# Mutations in a nanobody directed at a dual specificity phosphatase

The target was a dual specificity protein phosphatase family protein from Acidobacteriaceae, possibly a single domain of it.

Target sequence: MRNIYWIQHDESPRLAIVARPRGEDWLPDEMLAVKSSGIDILVSLLEPDEAVYLGLEQEAEFAHNAGLEFVSFPIPDRATPQNMAKFCKLISDLTDAIRAGKHVGAHCQGCIGRSTVITASVMIELGWNAVDALRVIEKARGCTVPDTEAQKRWILQFTACSQS

Starting nanobody (the binder), numbered sequentially: QVQLQESGGGLVQAGGSLRLSCAASGNTSNIARMGWYRQAPGKEREFVASIYRGGIIMYADSVKGRFTISRDNAKNTVYLQMNSLKPEDTAVYYCAVKVRDPYDEYIYEAYWGQGTQVTVSS

This is the structural model for those sequences.
């Protein structure tokens, strides 16, 4: 139903940007489709107010009903993570899941900015340099990523959480 | 535009039952979800139950097994059957609908009823 932008490379990382699901009455089928596409863990970067007007208030419940693990980590639109301790915990959990063979997908509203912040951070934690991570994500998404220069600078300066 | 008319509230003893109704009128063709929320004095409004266009039903944990939501599609009316009522169920109950934007399938607008008081005495 919705596009899954798998971030492909030689090691076949199990990481994707997920197009924002349709909400409300379509949401149960959207979550089943995400699961059927091979995603095990779905991360939403939406703020609560965005989830309301996008019809995604029940996303966690329908994700769980579809067999997905669901994680909410709100990031303000066009911005970067605000709490680095919580962010690094998330990145560690996601990289551990990928190393265990699970597939991780992330979405926001436009699925260009905040989704790139998360996916690039996971890649950097797995050993990628930031420039190469951005190039592979850009190829997968099919457009320039992330949304803002501030997000790009943040990604380029990000040091793997395990090395700090 | 959608207008909502609630009815069925009132005073009831603990353990009793009430049935709420909410009729939607106006431009009802794009209603994706109908549901109930409640707000006790000094508290934030909280979700109670909803029914989606496709028939899927969701309940808050605090009301599962006691409340039943149902819908009459021909009348665009949603009902909340409230059984085994407790004093903590005392609140103003609001009907709400989510209407899909006709120009952007990802955007939803909420419409709210005026609220109906439910009071459960011990």
């Amino acid at each position: 139903m919705r596009n899954i932008y798998w971030i492909q490379h030689d090691e076949s990382p199990r990481l994707a940007i997920v197009a924002r699901p349709r909400g409300e009455d379509w949401l149960p089928d959207e979550m089943l489709a995400v699961k059927s596409s091979g995603i095990d863990i779905l991360v939403s970067l939406l703020e609560p107010d965005e989830a309301v007007y996008l019809g995604l208030e029940q996303e966690a419940e329908f994700a769980h009903n579809a067999g997905l693990e669901f994680v909410s980590f709100p990031i303000p639109d066009r911005a970067t993570p605000q709490n680095m301790a919580k962010f690094c915990k998330l990145i560690s959990d996601l990289t551990d899941a990928i190393r265990a063979g699970k597939h991780v997908g992330a979405h926001c509203q436009g699925c260009i900015g905040r989704s790139t912040v998360i996916t690039a951070s996971v890649m950097i934690e797995l050993g990628w340099n930031a420039v190469d991570a951005l190039r592979v994500i850009e190829k997968a998404r099919g457009c320039t990523v992330p949304d803002t220069e501030a997000q790009k600078r943040w990604i380029l300066q990000f040091t793997a959480c395990s090395q700090s | 535009q959608v207008q909502l008319q609630e009815s069925g509230g009132g005073l009831v003893q603990a353990g009793g039952s009430l049935r709420l109704s909410c009729a939607a009128s106006g431009n009802t063709s794009n209603i994706a979800r109908m549901g109930w929320y409640r707000q006790a004095p000094g508290k934030e409004r909280e979700f109670v139950a909803s029914i989606y266009r496709g028939g899927i039903i969701m309940y808050a944990d605090s009301v599962k097994g006691r409340f039943t939501i149902s819908r009459d599609n021909a009348k665009n009316t949603v009902y909340l059957q409230m059984n085994s009522l407790k004093p903590e169920d005392t609140a103003v109950y609001y009907c709400a609908v989510k209407v899909r934007d006709p120009y952007d399938e990802y955007i939803y607008e909420a419409y709210w009823g005026q609220g109906t008081q439910v009071t459960v005495s011990s």

All structures and binding outcomes described here were computed rather than measured.

Trial 1. For R100T with Y108N, both in CDR3, the predicted verdict was strongly unfavorable against the parent, the best design so far. In the parent, R100 formed a salt bridge with target D25 and lay against W26. Binder Y108 rested on target G23, E24, L54 and G55 and hydrogen-bonded to the backbones of G23 and Y53. The variant could not be placed reliably, and neither mutation could be blamed alone.

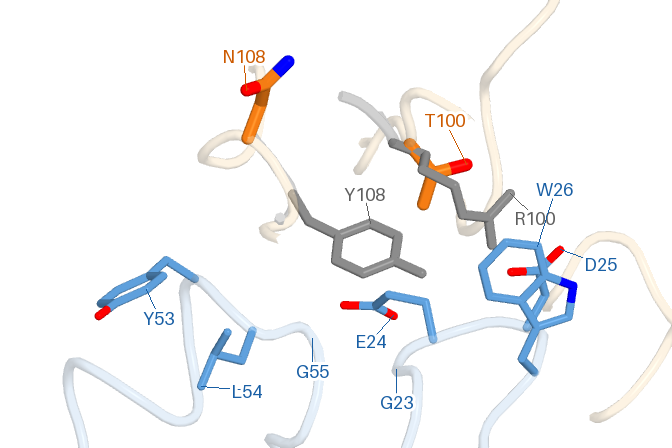
Y108N and R100T laid onto the parent's pose near target G23–W26 and Y53–G55, with old side chains gray, new ones orange and target residues blue. Only one of the repeated predictions is pictured each time, with dashes for its possible hydrogen bonds; the text goes by what most predictions agree on, which may be fewer bonds.

Trial 2. Within CDR3, R100K and Y106W together decreased the predicted affinity. Lysine kept the positive charge but lost the salt bridge to target D25 and only grazed W26. Tryptophan retained tyrosine's contacts with target R20 and R22, but not P21. Binder R53 also stopped packing against target D25.

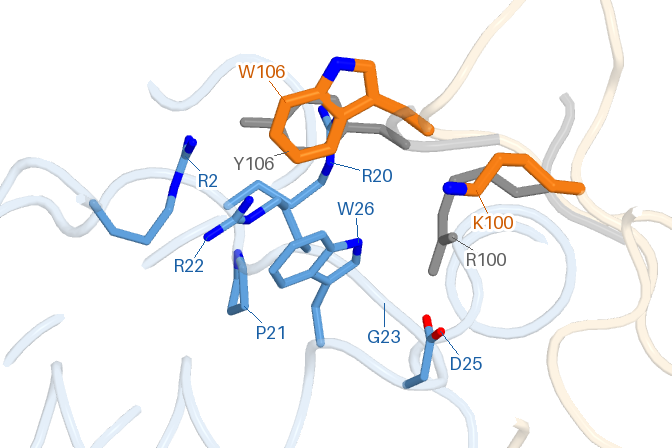
Y106W and R100K beside target R20–G23, D25 and W26.

Trial 3. With E105N and Y108R, the binder was predicted to hold the target far less firmly. E105, also in CDR3, had leaned on target W26, but no dependable pose emerged to show the new contacts. As in trial 1, a ring at 108 had given way to a polar side chain, although a second mutation again obscured the cause.

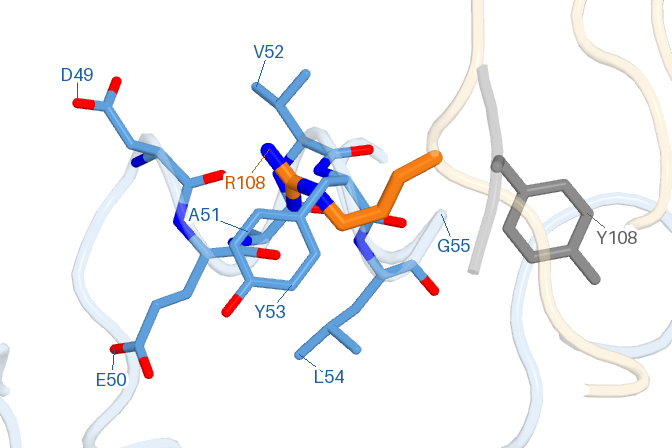
Y108R laid onto the parent's pose beside target D49–G55.

Trial 4. Once R100I was introduced, binding was expected to decrease relative to the parent. Isoleucine made no lasting contact where arginine had reached target D25 and W26, and binder R53 no longer packed against D25. A new hydrogen bond from binder Y52 to target Q58 did not compensate. Arginine's reach and charge probably both suited this acidic loop.

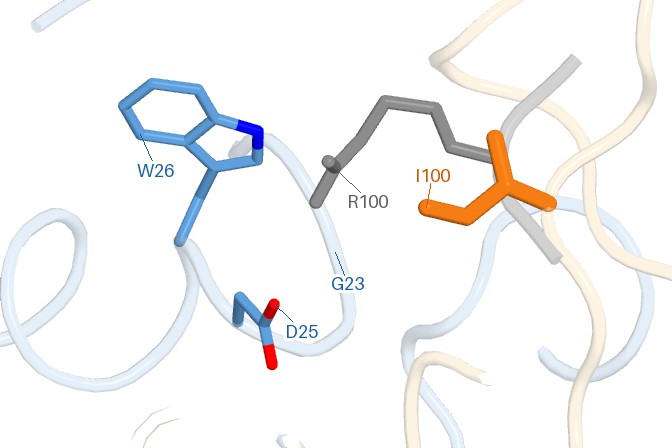
R100I near target G23, D25 and W26.

Trial 5. For Y106R with I107T, the computed verdict was roughly neutral. Arginine kept only the contact with target R20, bringing like charges close together, while threonine rested on target Y53 as isoleucine had. Binder Y52 gained a hydrogen bond to target Q58. Both CDR3 positions appeared tolerant, though opposing effects may have cancelled.

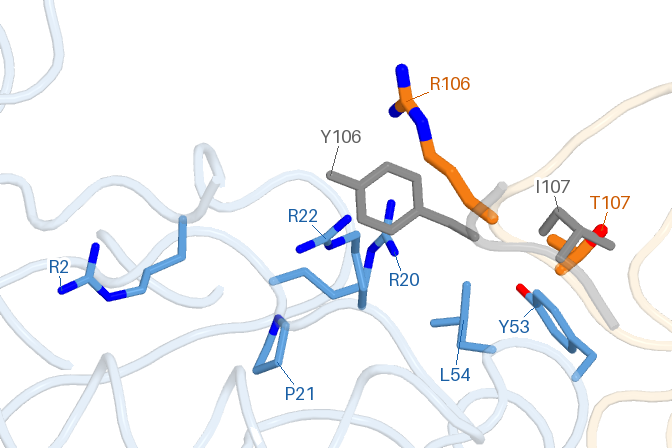
Y106R and I107T near target R20–R22, Y53 and L54.

Trial 6. The combination of I56P and Y108N sharply decreased the predicted affinity. In CDR2, I56 had covered the nonpolar side chains of target P28 and F62. Proline could have distorted that binder loop, and asparagine lacked the broad face of Y108. With no trustworthy pose, both explanations remained conjecture.

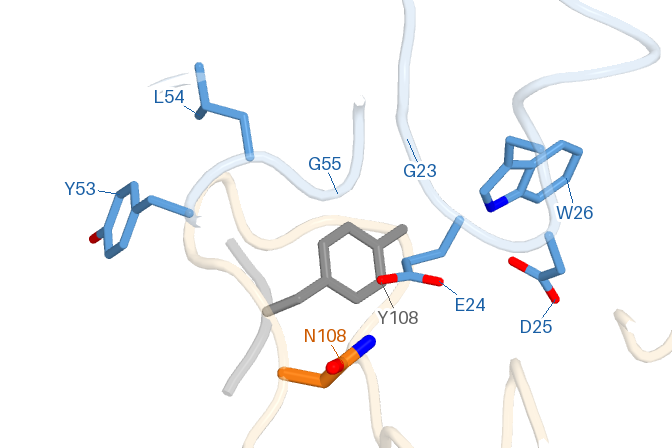
Y108N near target G23–W26 and Y53–G55.

Trial 7. With I107M, the modelled binder held the target about as firmly as the parent did. Methionine took over the contact with target Y53, while binder R100 slipped off target W26. The Y53 contact seemed not to require a particular side-chain shape.

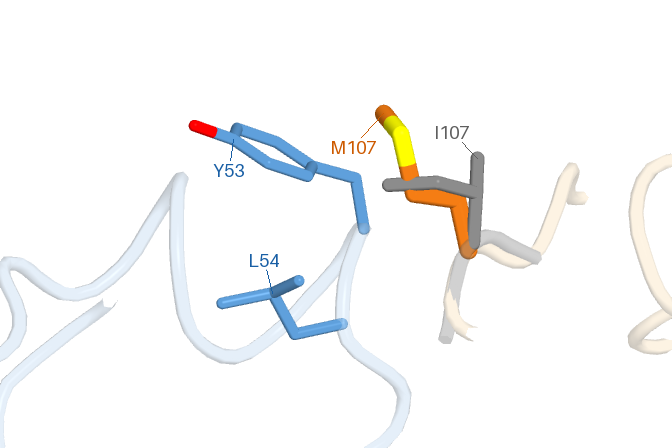
I107M beside target Y53 and L54.

Trial 8. Once A32G was made in CDR1, binding was expected to fall. Alanine had touched target E24, whereas glycine made no persistent contact. Binder R100 also lost target D25 and W26, and binder Y106 lost target R20. Such distant losses suggested that the methyl group, or alanine's stiffer backbone, helped seat the whole binder.

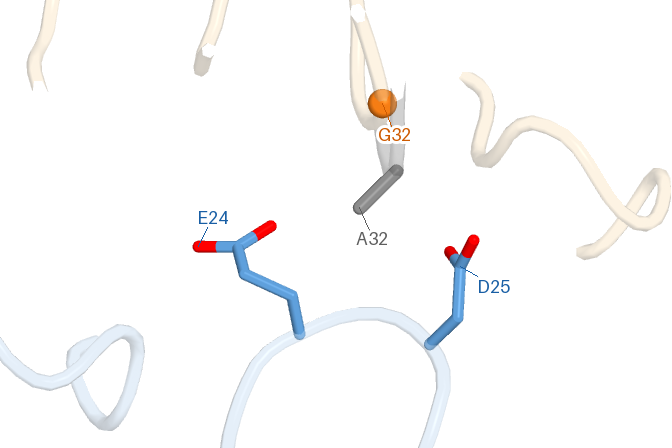
A32G beside target E24 and D25.

Trial 9. For Y106V, the predicted verdict was about neutral. Tyrosine had lain along target R20, P21 and R22, while the shorter valine merely brushed target R20, Y53 and L54. Binder R53 also lost its packing against target D25. The ring at 106 apparently contributed little despite its contacts.

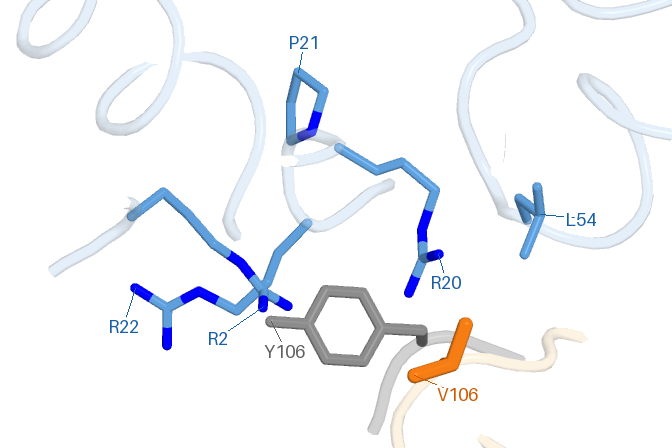
Y106V near target R20–R22 and L54.

Trial 10. Together, G54N in CDR2 and Y108F increased the predicted affinity, and this variant became the parent. Where glycine had made no stable contact, asparagine hydrogen-bonded to the backbone of target D25. Phenylalanine gave up the hydrogen bond to target G23 but kept the ring's packing and the backbone pairing with target Y53. The hydroxyl thus seemed dispensable, though the gain could not be assigned to either mutation.

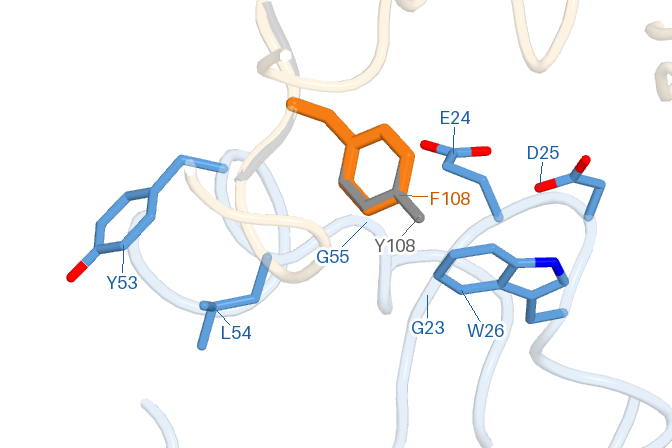
Y108F against target G23–W26 and Y53–G55.

Trial 11. With R53Y in CDR2, the binder was predicted to hold the target less firmly. Arginine had lain against target D25, which tyrosine scarcely reached. Binder F47 gained contact with target Q58, but binder E105 and Y106 lost contacts along target R20–R22. A flexible, positive side chain probably suited the aspartate better than a neutral ring.

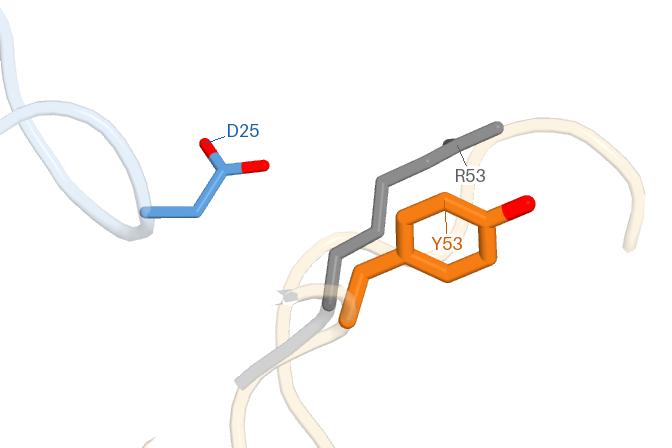
R53Y beside target D25.

Trial 12. Once R33Y and I107N were combined, binding was expected to drop steeply. In CDR1, R33 had formed salt bridges with target E24 and E57, which tyrosine could not replace. No reliable pose was obtained. Since position 107 had accepted threonine and methionine, the lost charge was the likelier cause, but it was not tested alone.

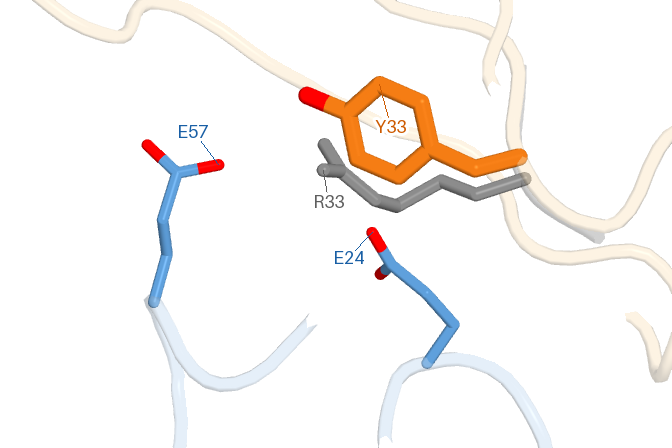
R33Y near target E24 and E57.

Trial 13. For Y106K, the computed verdict was essentially neutral. Lysine lay against target R20 and L54 instead of the R20–R22 stretch, and binder E105 lost contact with target R22. As in trial 5, a positive charge was tolerated beside these arginines, perhaps because it could point toward solvent.

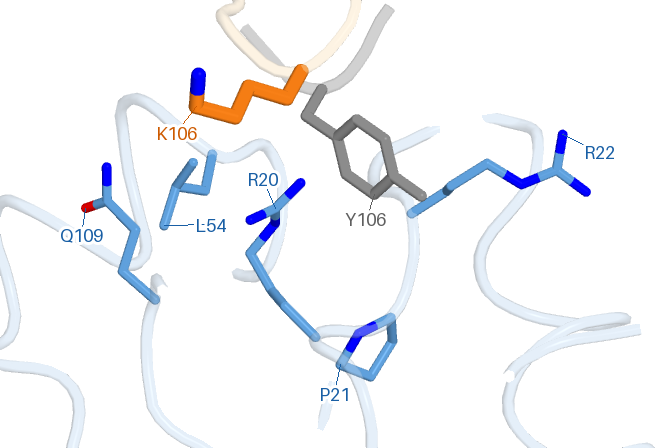
Y106K near target R20–R22, L54 and Q109.

Trial 14. The pairing of I56Y with R100K decreased the predicted affinity. Tyrosine kept target F62 and hydrogen-bonded to N65, but left P28. Lysine made no steady contact, and although binder R53 gained a salt bridge to target D25, binder E105 lost target W26. Every variant lacking R100 had fared worse, so I56Y was not necessarily harmful.

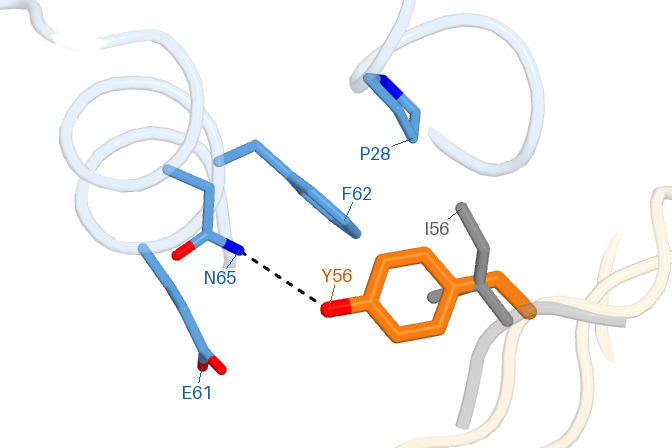
I56Y near target P28, E61, F62 and N65.

Trial 15. With Y52L in CDR2, the binder was predicted to hold the target more firmly, and the mutation was kept. Leucine preserved tyrosine's contacts with target E24, D25 and F62 and added P28. Target Q58 gained packing from binder R33 and a hydrogen bond from binder S50, while binder E105 and Y106 lost target R22 and P21, respectively. The smaller side chain may have let CDR2 settle closer to the helical surface.

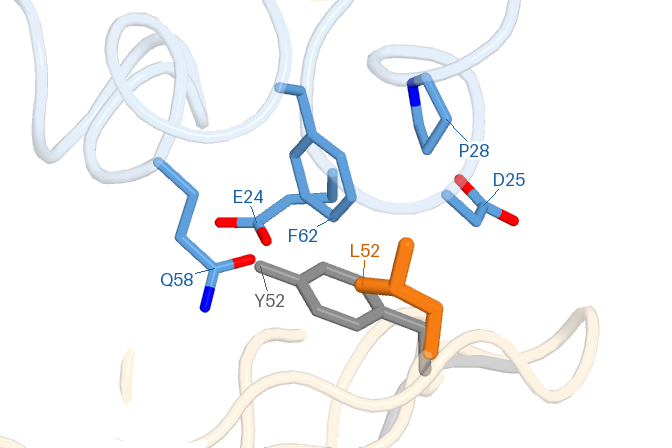
Y52L among target E24, D25, P28, Q58 and F62.

The best design carried Y52L, G54N and Y108F. It had a confidently modelled interface and was predicted to bind far better than the starting nanobody.

Final sequence: QVQLQESGGGLVQAGGSLRLSCAASGNTSNIARMGWYRQAPGKEREFVASILRNGIIMYADSVKGRFTISRDNAKNTVYLQMNSLKPEDTAVYYCAVKVRDPYDEYIFEAYWGQGTQVTVSS

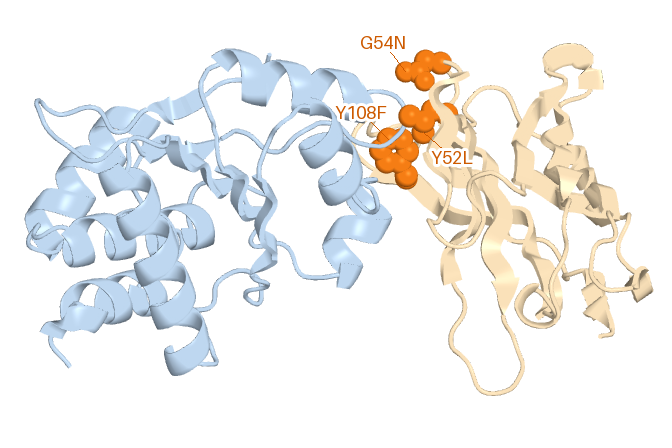
The final complex, with the target pale blue, the binder pale orange and the side chains that differ from the start as orange spheres.

For this target, the predictions favored positive charge facing its acidic loops: binder R33 and K98 (never varied) at target E24 and E57, and binder R53 and R100 at target D25. Around these, they favored alanine at 32 and nonpolar side chains, L52 and I56, over target P28 and F62. The best design also had N54 bonding to the target backbone and an aromatic ring at 108 across target G23, E24, L54 and G55, although these two mutations were only tested together. Binder positions 106 and 107 accepted varied side chains.

The predictions argued against glycine at 32, tyrosine at 53 and replacing R100, even with lysine. On the less direct evidence of paired mutations, they also disfavored removing the charge at 33 or exchanging the ring at 108 for a nonaromatic, polar side chain.